# A nanobody interface with a prolyl-tRNA synthetase associated domain-containing protein

The target is a prolyl-tRNA synthetase associated domain-containing protein from *Companilactobacillus halodurans*.

Target sequence: MNPAERVQEKLTELKIPFEMIEHPPVYTAKEADLYIDRPCVKTKSLFLTDNKKRDFYLVFMADEKKLDMKNFAQIVNQRHLKFASEDALWEKLKLKPGFVSVFGLLNNQSKDVQVYFEKDIVGNLPLTFHPNDNTKTIFIGCEGLFKFLTSLGFEYQLFQI

Starting nanobody (VHH), numbered sequentially: QVQLQESGGGLVQPGGSLRLSCAASGRIYSNNAMSWFRQAPGKEREFVAVAFSVTGRTFYADSVQGRFTVSRDDAKNTVYLQMNSLKPEDTAVYYCAIYQKSSSGRLSEYWGQGTQVTVSA

Modelled complex:
Amino acid sequence: MNPAERVQEKLTELKIPFEMIEHPPVYTAKEADLYIDRPCVKTKSLFLTDNKKRDFYLVFMADEKKLDMKNFAQIVNQRHLKFASEDALWEKLKLKPGFVSVFGLLNNQSKDVQVYFEKDIVGNLPLTFHPNDNTKTIFIGCEGLFKFLTSLGFEYQLFQI
Amino acid sequence: QVQLQESGGGLVQPGGSLRLSCAASGRIYSNNAMSWFRQAPGKEREFVAVAFSVTGRTFYADSVQGRFTVSRDDAKNTVYLQMNSLKPEDTAVYYCAIYQKSSSGRLSEYWGQGTQVTVSA
């Protein structure tokens, strides 16, 4: 079963509404935007860790904004944050660079990735994520996305920039 | 509307080269992706290569990486596929496609009729 099929099966099992489109491979939000034909929130996904690589953070925010790393470190009570390595991304989420997605949490068996959403992306428009496959894009509402997270045993936090 | 016309297909021996062309006519918007796909007998159509107008980036399927090169001539609204080191498994009908977004944000998708590439001794 390929990664996208696993995501779709899980969402269907949980009775979470979603839409999916197929397209040629994309590696940036700008490229993906070409194929998006309906209103949605344009987001970016960041995978962060502390200097000692003990805590991991999956952060979703508006694509047009820039994350202030010092401010976010204060929010999560860390002295310093950095982007997690490719090896950590694979270990924790089974994802390659350019594929970071909320749906990678299906692969996080230890439940040790902390999830954060910037408040400005939470609203009535769907969010978009790859279903661990950069030839597909899923449109999912915030209510459904939060149900997905809690059903997998993850807590999530909202934050403000 | 947009019309796509592929050319340059044919019969070639293993190890040989071909260059495919696809000329687009009609209303071409600046935000587009021009792509090549292929379909071998009895198989699903598969992605080969894409060139994005906005980023200028190109991407390739793993099976053709390093052997095929996609390029575009926007003055002629034409995309090319240079195919080197051809193998029998590259035998397929090759299709050109354009995905484009209008100034109002409307997505449209057009396909050519395809051109046959046959790689055999």

All structures and binding effects described here are model predictions, and experiments might show otherwise.

## Positions across the binder's CDRs

Design 1 introduces Y29S into CDR1 of the starting binder, which cannot be placed reliably on the target, so any contacts of Y29 are unknown. With Y29S, the binder ends up with better predicted binding. S29 makes no lasting contact with the target, suggesting an indirect benefit, perhaps through loop conformation. This design becomes the template, the best design so far, on which new mutations are made.

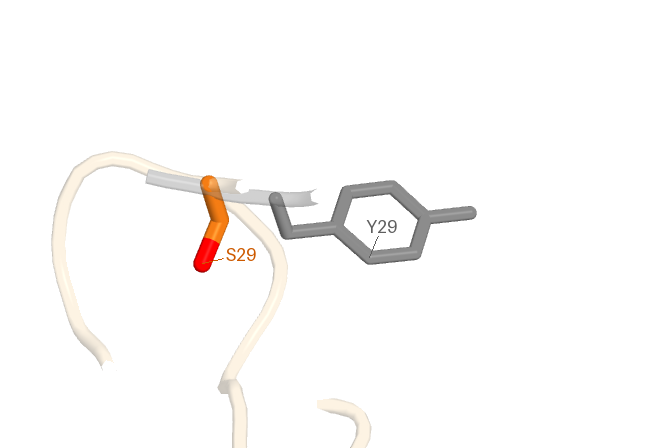
Binder mutation Y29S, with the old side chain gray and the new one orange; target residues, blue in close-ups, are too distant to appear here. Dashes in these pictures mark polar contacts in a single prediction; a bond that most other predictions lack is treated as absent in the text.

Design 2 makes L107P in CDR3, where the leucine rests against target Y35 and D37. In the L107P variant, the predicted association is weaker than in the template. No dependable binding mode emerges, possibly because proline restricts the loop backbone and removes an amide hydrogen. L107 is retained.

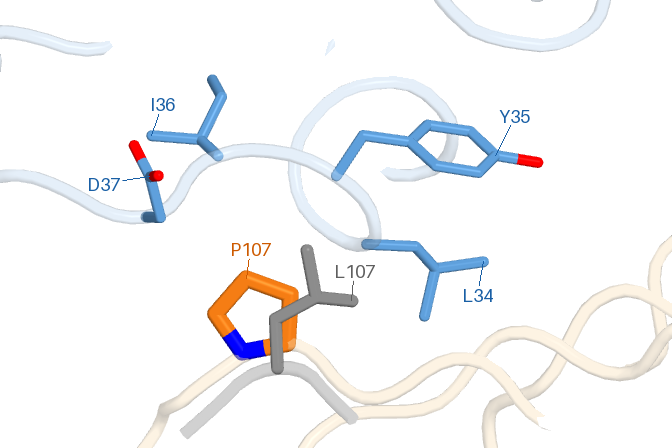
Binder mutation L107P with target L34, Y35, I36 and D37.

Design 3 makes F52M in CDR2, replacing a ring that lies against target V26, E31, L34 and Y35. F52M, when placed in the template, seems highly favorable to predicted binding, and it is carried forward. M52 contacts only target E31, and binder F37 loses its contact with target P24, so the contacts do not explain the gain. The flexible methionine may simply settle into this site more easily than phenylalanine.

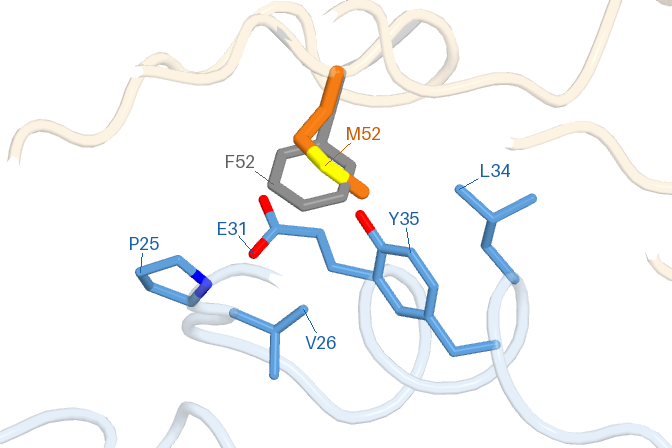
Binder mutation F52M with target P25, V26, E31, L34 and Y35.

## Around target L34, Y35 and the P24–Y27 loop

Design 4 makes A33V in CDR1, where the alanine just grazes target L34 and Y35. Predicted binding after A33V is far worse than that of the template. The binder no longer has a well-defined placement, which suggests little room for a β-branched side chain here. A33 stays.

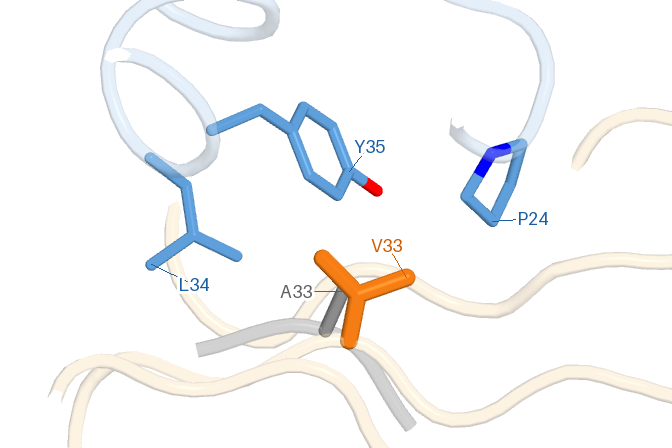
Binder mutation A33V with target P24, L34 and Y35.

Design 5 combines N31I in CDR1 with F59A in CDR2. Binder N31 brushes target L34, while F59 lies across target P25, V26, Y27 and E31. As for this pair, the binder ends up with much poorer predicted binding, and neither mutation is kept. The modelled arrangement becomes uncertain. Losing the broad aromatic surface of F59 is a plausible cause, although the effect of N31I cannot be separated from it.

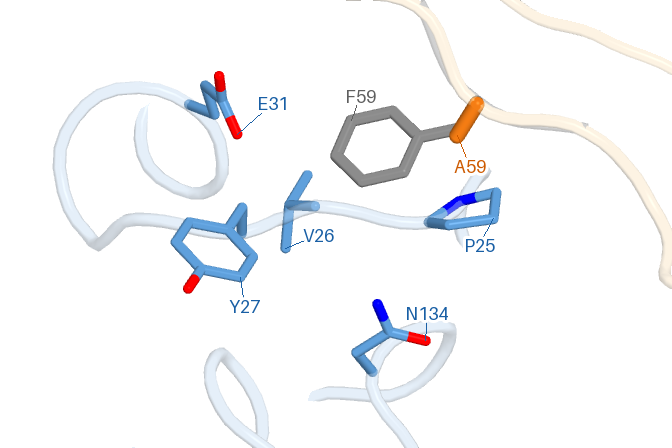
Binder mutation F59A, superimposed on the template's pose, with target P25, V26, Y27, E31 and N134.

Design 6 pairs A33D with F59V, changing the alanine beside target L34 and Y35 and the ring covering target P25–Y27 and E31. In this variant, the computed interaction is far weaker than in the template, which stands. Again no reliable complex results. Valine may be too short to replace the ring, and aspartate may bury a charge beside nonpolar groups; either or both could be responsible.

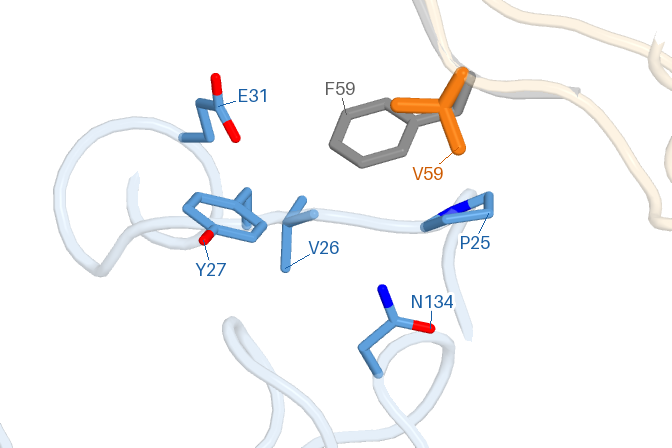
Binder mutation F59V, superimposed on the template's pose, with target P25, V26, Y27, E31 and N134.

Design 7 makes Y99H in CDR3, where the tyrosine spans target P24 and Y35. Placed in the template, Y99H appears unfavorable to predicted binding and is dropped. H99 keeps the contact with Y35 but loses P24, probably because the smaller, more polar ring cannot bridge both target residues.

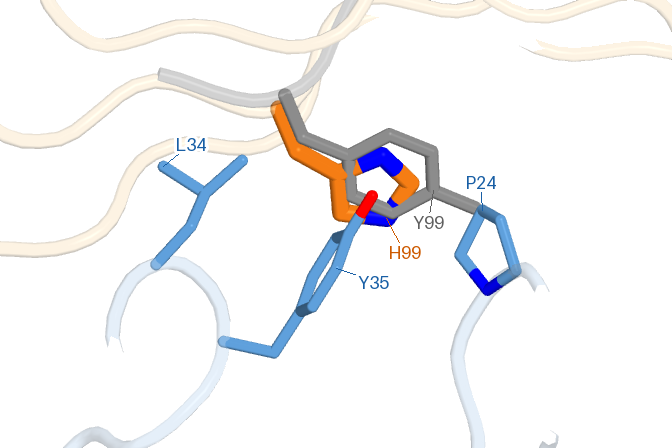
Binder mutation Y99H with target P24, L34 and Y35.

## CDR2 and the helical stretch around target E31

Design 8 makes T55G, removing a binder side chain that sits against target E31 at a position that also hydrogen-bonds to it. Modelled binding after T55G is worse than that of the template, so T55 remains. G55 has no persistent target contact. Binder V54 also loses target K30 and binder F59 loses target P25, although binder A33 now presses on target Y35. Losing the hydrogen bond and adding flexibility probably loosens CDR2.

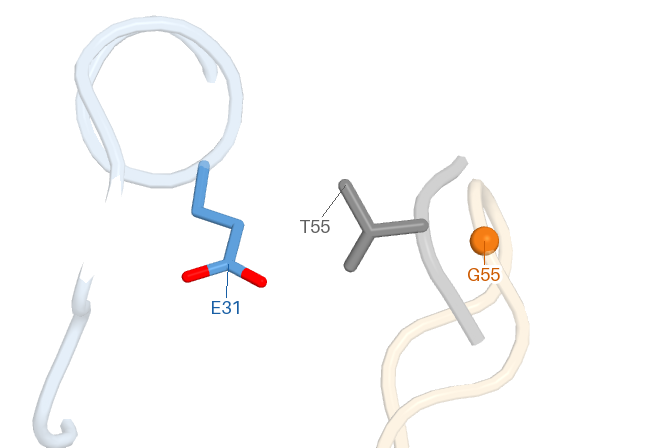
Binder mutation T55G with target E31.

Design 9 makes V54E, where the binder's valine leans on target K30. With V54E, the binder is predicted to bind about as well as before, and the template is unchanged. E54 preserves the packing and adds a salt bridge to K30, but the bridge between binder K101 and target D33 disappears. The gain and loss may cancel.

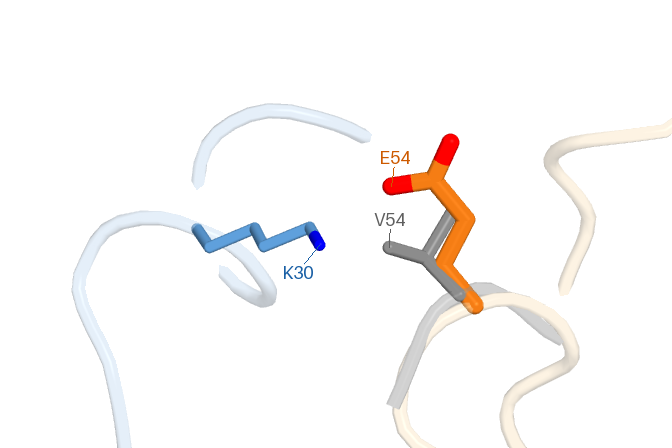
Binder mutation V54E with target K30.

Design 10 combines M52Y in CDR2 with L107A in CDR3. In the template, M52 contacts target E31 and L107 contacts target Y35. In this variant, the predicted association is stronger than in the template, and both mutations are carried forward. Y52 lies against target E31, L34 and Y35 and hydrogen-bonds to Y35 and the P25 backbone, while A107 touches target Y35 and D37. Tyrosine's hydroxyl may satisfy polar groups that phenylalanine and methionine could not, and alanine may let CDR3 approach more closely, but neither contribution is isolated.

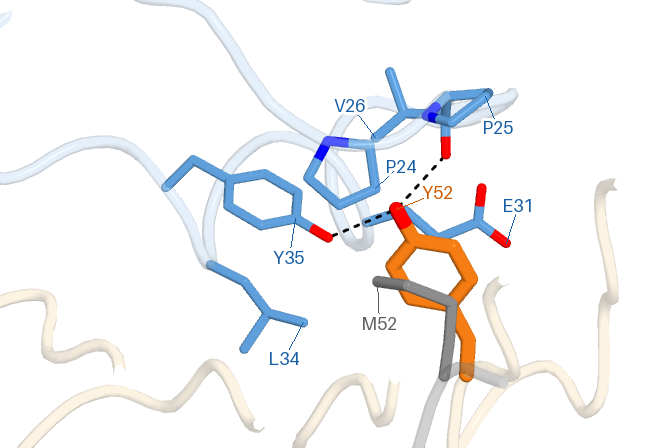
Binder mutation M52Y with target P24, P25, V26, E31, L34 and Y35.

Design 11 makes R57T in CDR2, where the arginine lies along target Y27 and E31 and forms a salt bridge with the latter. R57T, placed in the template, seems inconsequential for predicted binding and is not adopted. T57 hydrogen-bonds to target E31, which may compensate for the lost charge pair and packing.

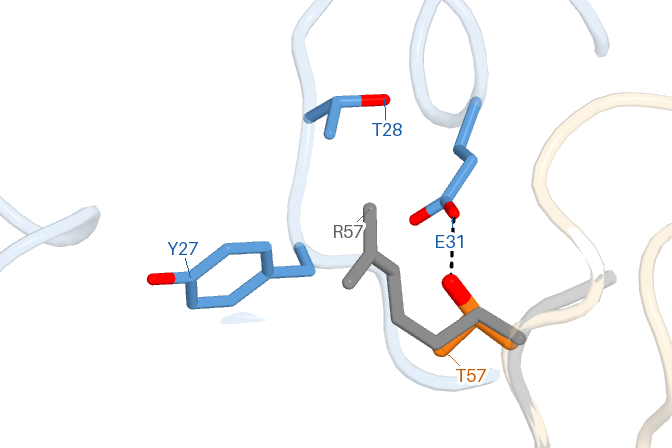
Binder mutation R57T with target Y27, T28 and E31.

Design 12 makes Y52D, replacing the binder tyrosine that links the target's P25 backbone with E31, L34 and Y35. Predicted binding after Y52D is far worse than that of the template, and Y52 stays. The binder cannot be positioned with confidence. Aspartate lacks the ring's reach and packing surface, and its charge is likely to repel target E31.

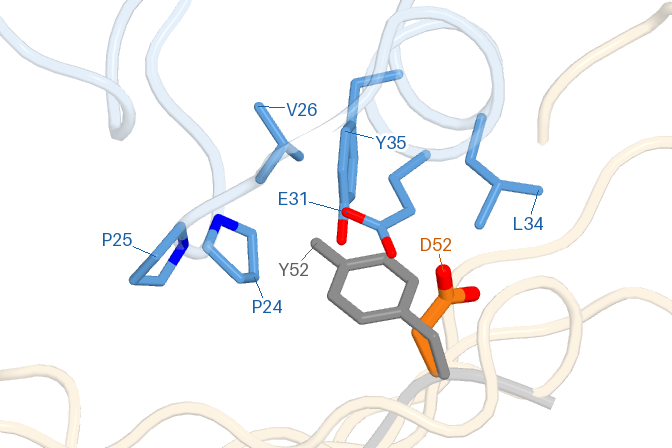
Binder mutation Y52D, superimposed on the template's pose, with target P24, P25, V26, E31, L34 and Y35.

## The adjoining faces of CDR1 and CDR2

Design 13 combines A33V with V54I. Binder A33 lightly touches target L34 and Y35, and V54 rests on target K30. As for these two mutations, the binder ends up with poorer predicted binding, and both are discarded. V33 now presses against target L34 and Y35, I54 keeps K30, and binder Y52 gains target V26. The added contacts do not explain the decline. Crowding by V33 would agree with design 4, although V54I may also contribute.

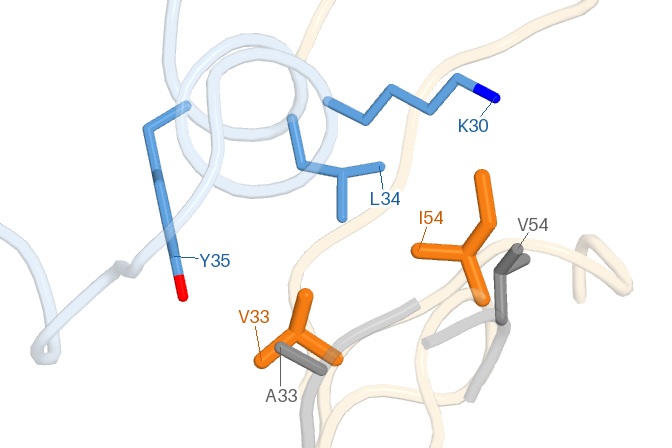
Binder mutations A33V and V54I with target K30, L34 and Y35.

Design 14 introduces N31K and V50K. Binder N31 makes only glancing contact with target L34, whereas V50 sits against target P24. In this variant, the modelled interaction is much weaker than in the template, which is retained. No trustworthy binding mode is found. A long, charged side chain probably fits poorly against the proline ring, but N31K could share the responsibility.

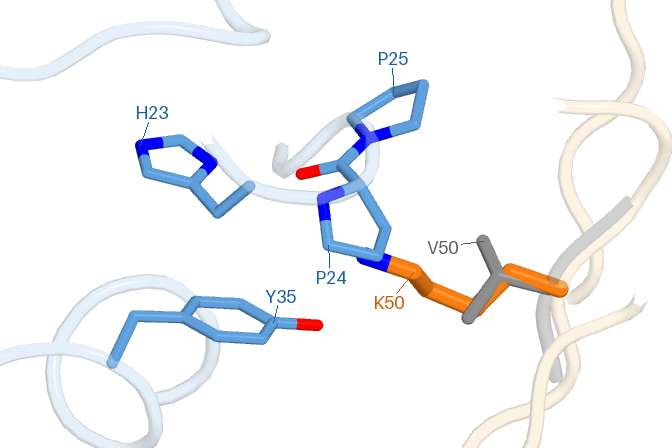
Binder mutation V50K, superimposed on the template's pose, with target H23, P24, P25 and Y35.

Design 15 pairs S35M in CDR1 with T55N in CDR2. Binder S35 only skims target P24, while T55 contacts and hydrogen-bonds to target E31. Placed in the template, the pair appears strongly unfavorable to predicted binding and is rejected. M35 reaches target P24, but binder V50 loses that contact, binder A107 loses target D37, and N55 has no stable partner on the target. Methionine may displace V50, and the loss at position 55 echoes design 8; their separate effects are unknown.

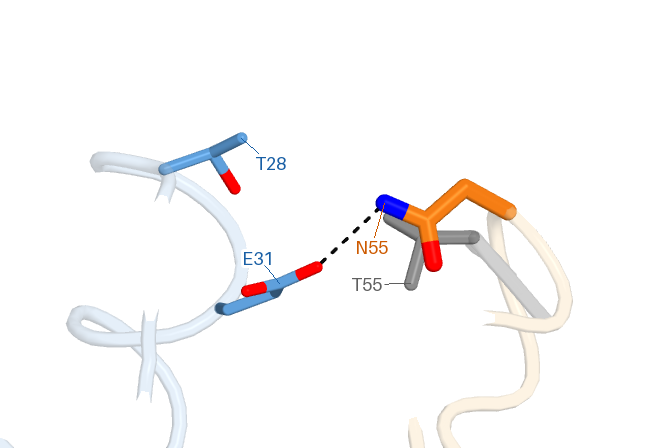
Binder mutation T55N with target T28 and E31.

## The interface as a whole

The best design overall is design 10, which differs from the start by Y29S, F52Y (by way of methionine) and L107A. Its predicted binding is far better than that of the starting nanobody, although confidence in the modelled interface is only moderate.

Final sequence: QVQLQESGGGLVQPGGSLRLSCAASGRISSNNAMSWFRQAPGKEREFVAVAYSVTGRTFYADSVQGRFTVSRDDAKNTVYLQMNSLKPEDTAVYYCAIYQKSSSGRASEYWGQGTQVTVSA

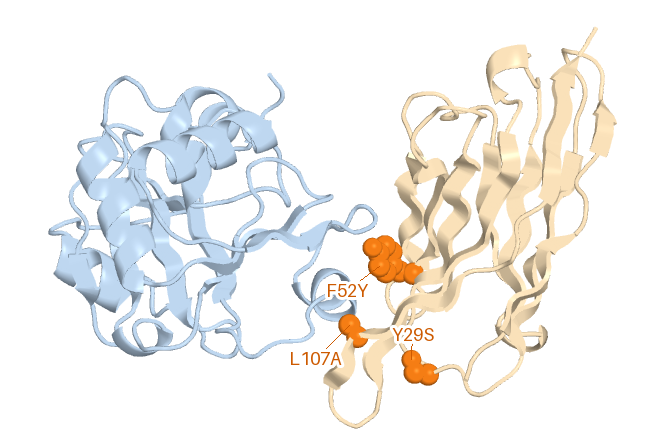
The whole final complex, with the target pale blue, the binder pale orange and side chains that differ from the start as orange spheres.

The predictions favor a binder that covers the target's P24–Y27 loop, L34 and Y35 with aromatic and nonpolar side chains. Binder F47 in the framework, V50 and Y99 gather around target P24, F59 covers P25–Y27, and Y99 also reaches Y35. At binder position 52, methionine does better than phenylalanine, and a hydrogen-bonding tyrosine, together with alanine at 107, does best.

Polar contacts address the target's charged residues. Binder T55 hydrogen-bonds to target E31, which either arginine or threonine at 57 can also engage. Binder K101 pairs with target D33 and hydrogen-bonds to the D33 and I36 backbones, though it is never varied. Position 54 accepts valine or glutamate beside target K30, and serine is preferred to tyrosine at binder position 29 despite making no lasting contact.

The predictions disfavor valine at binder position 33, aspartate at 52, glycine at 55, histidine at 99 and proline at 107. With less certainty, because the evidence comes from paired mutations, they also argue against shrinking F59, placing a charge at 33 or 50, enlarging S35, or replacing N31. Added contacts alone are a poor guide, since several variants gain one without any improvement in predicted binding.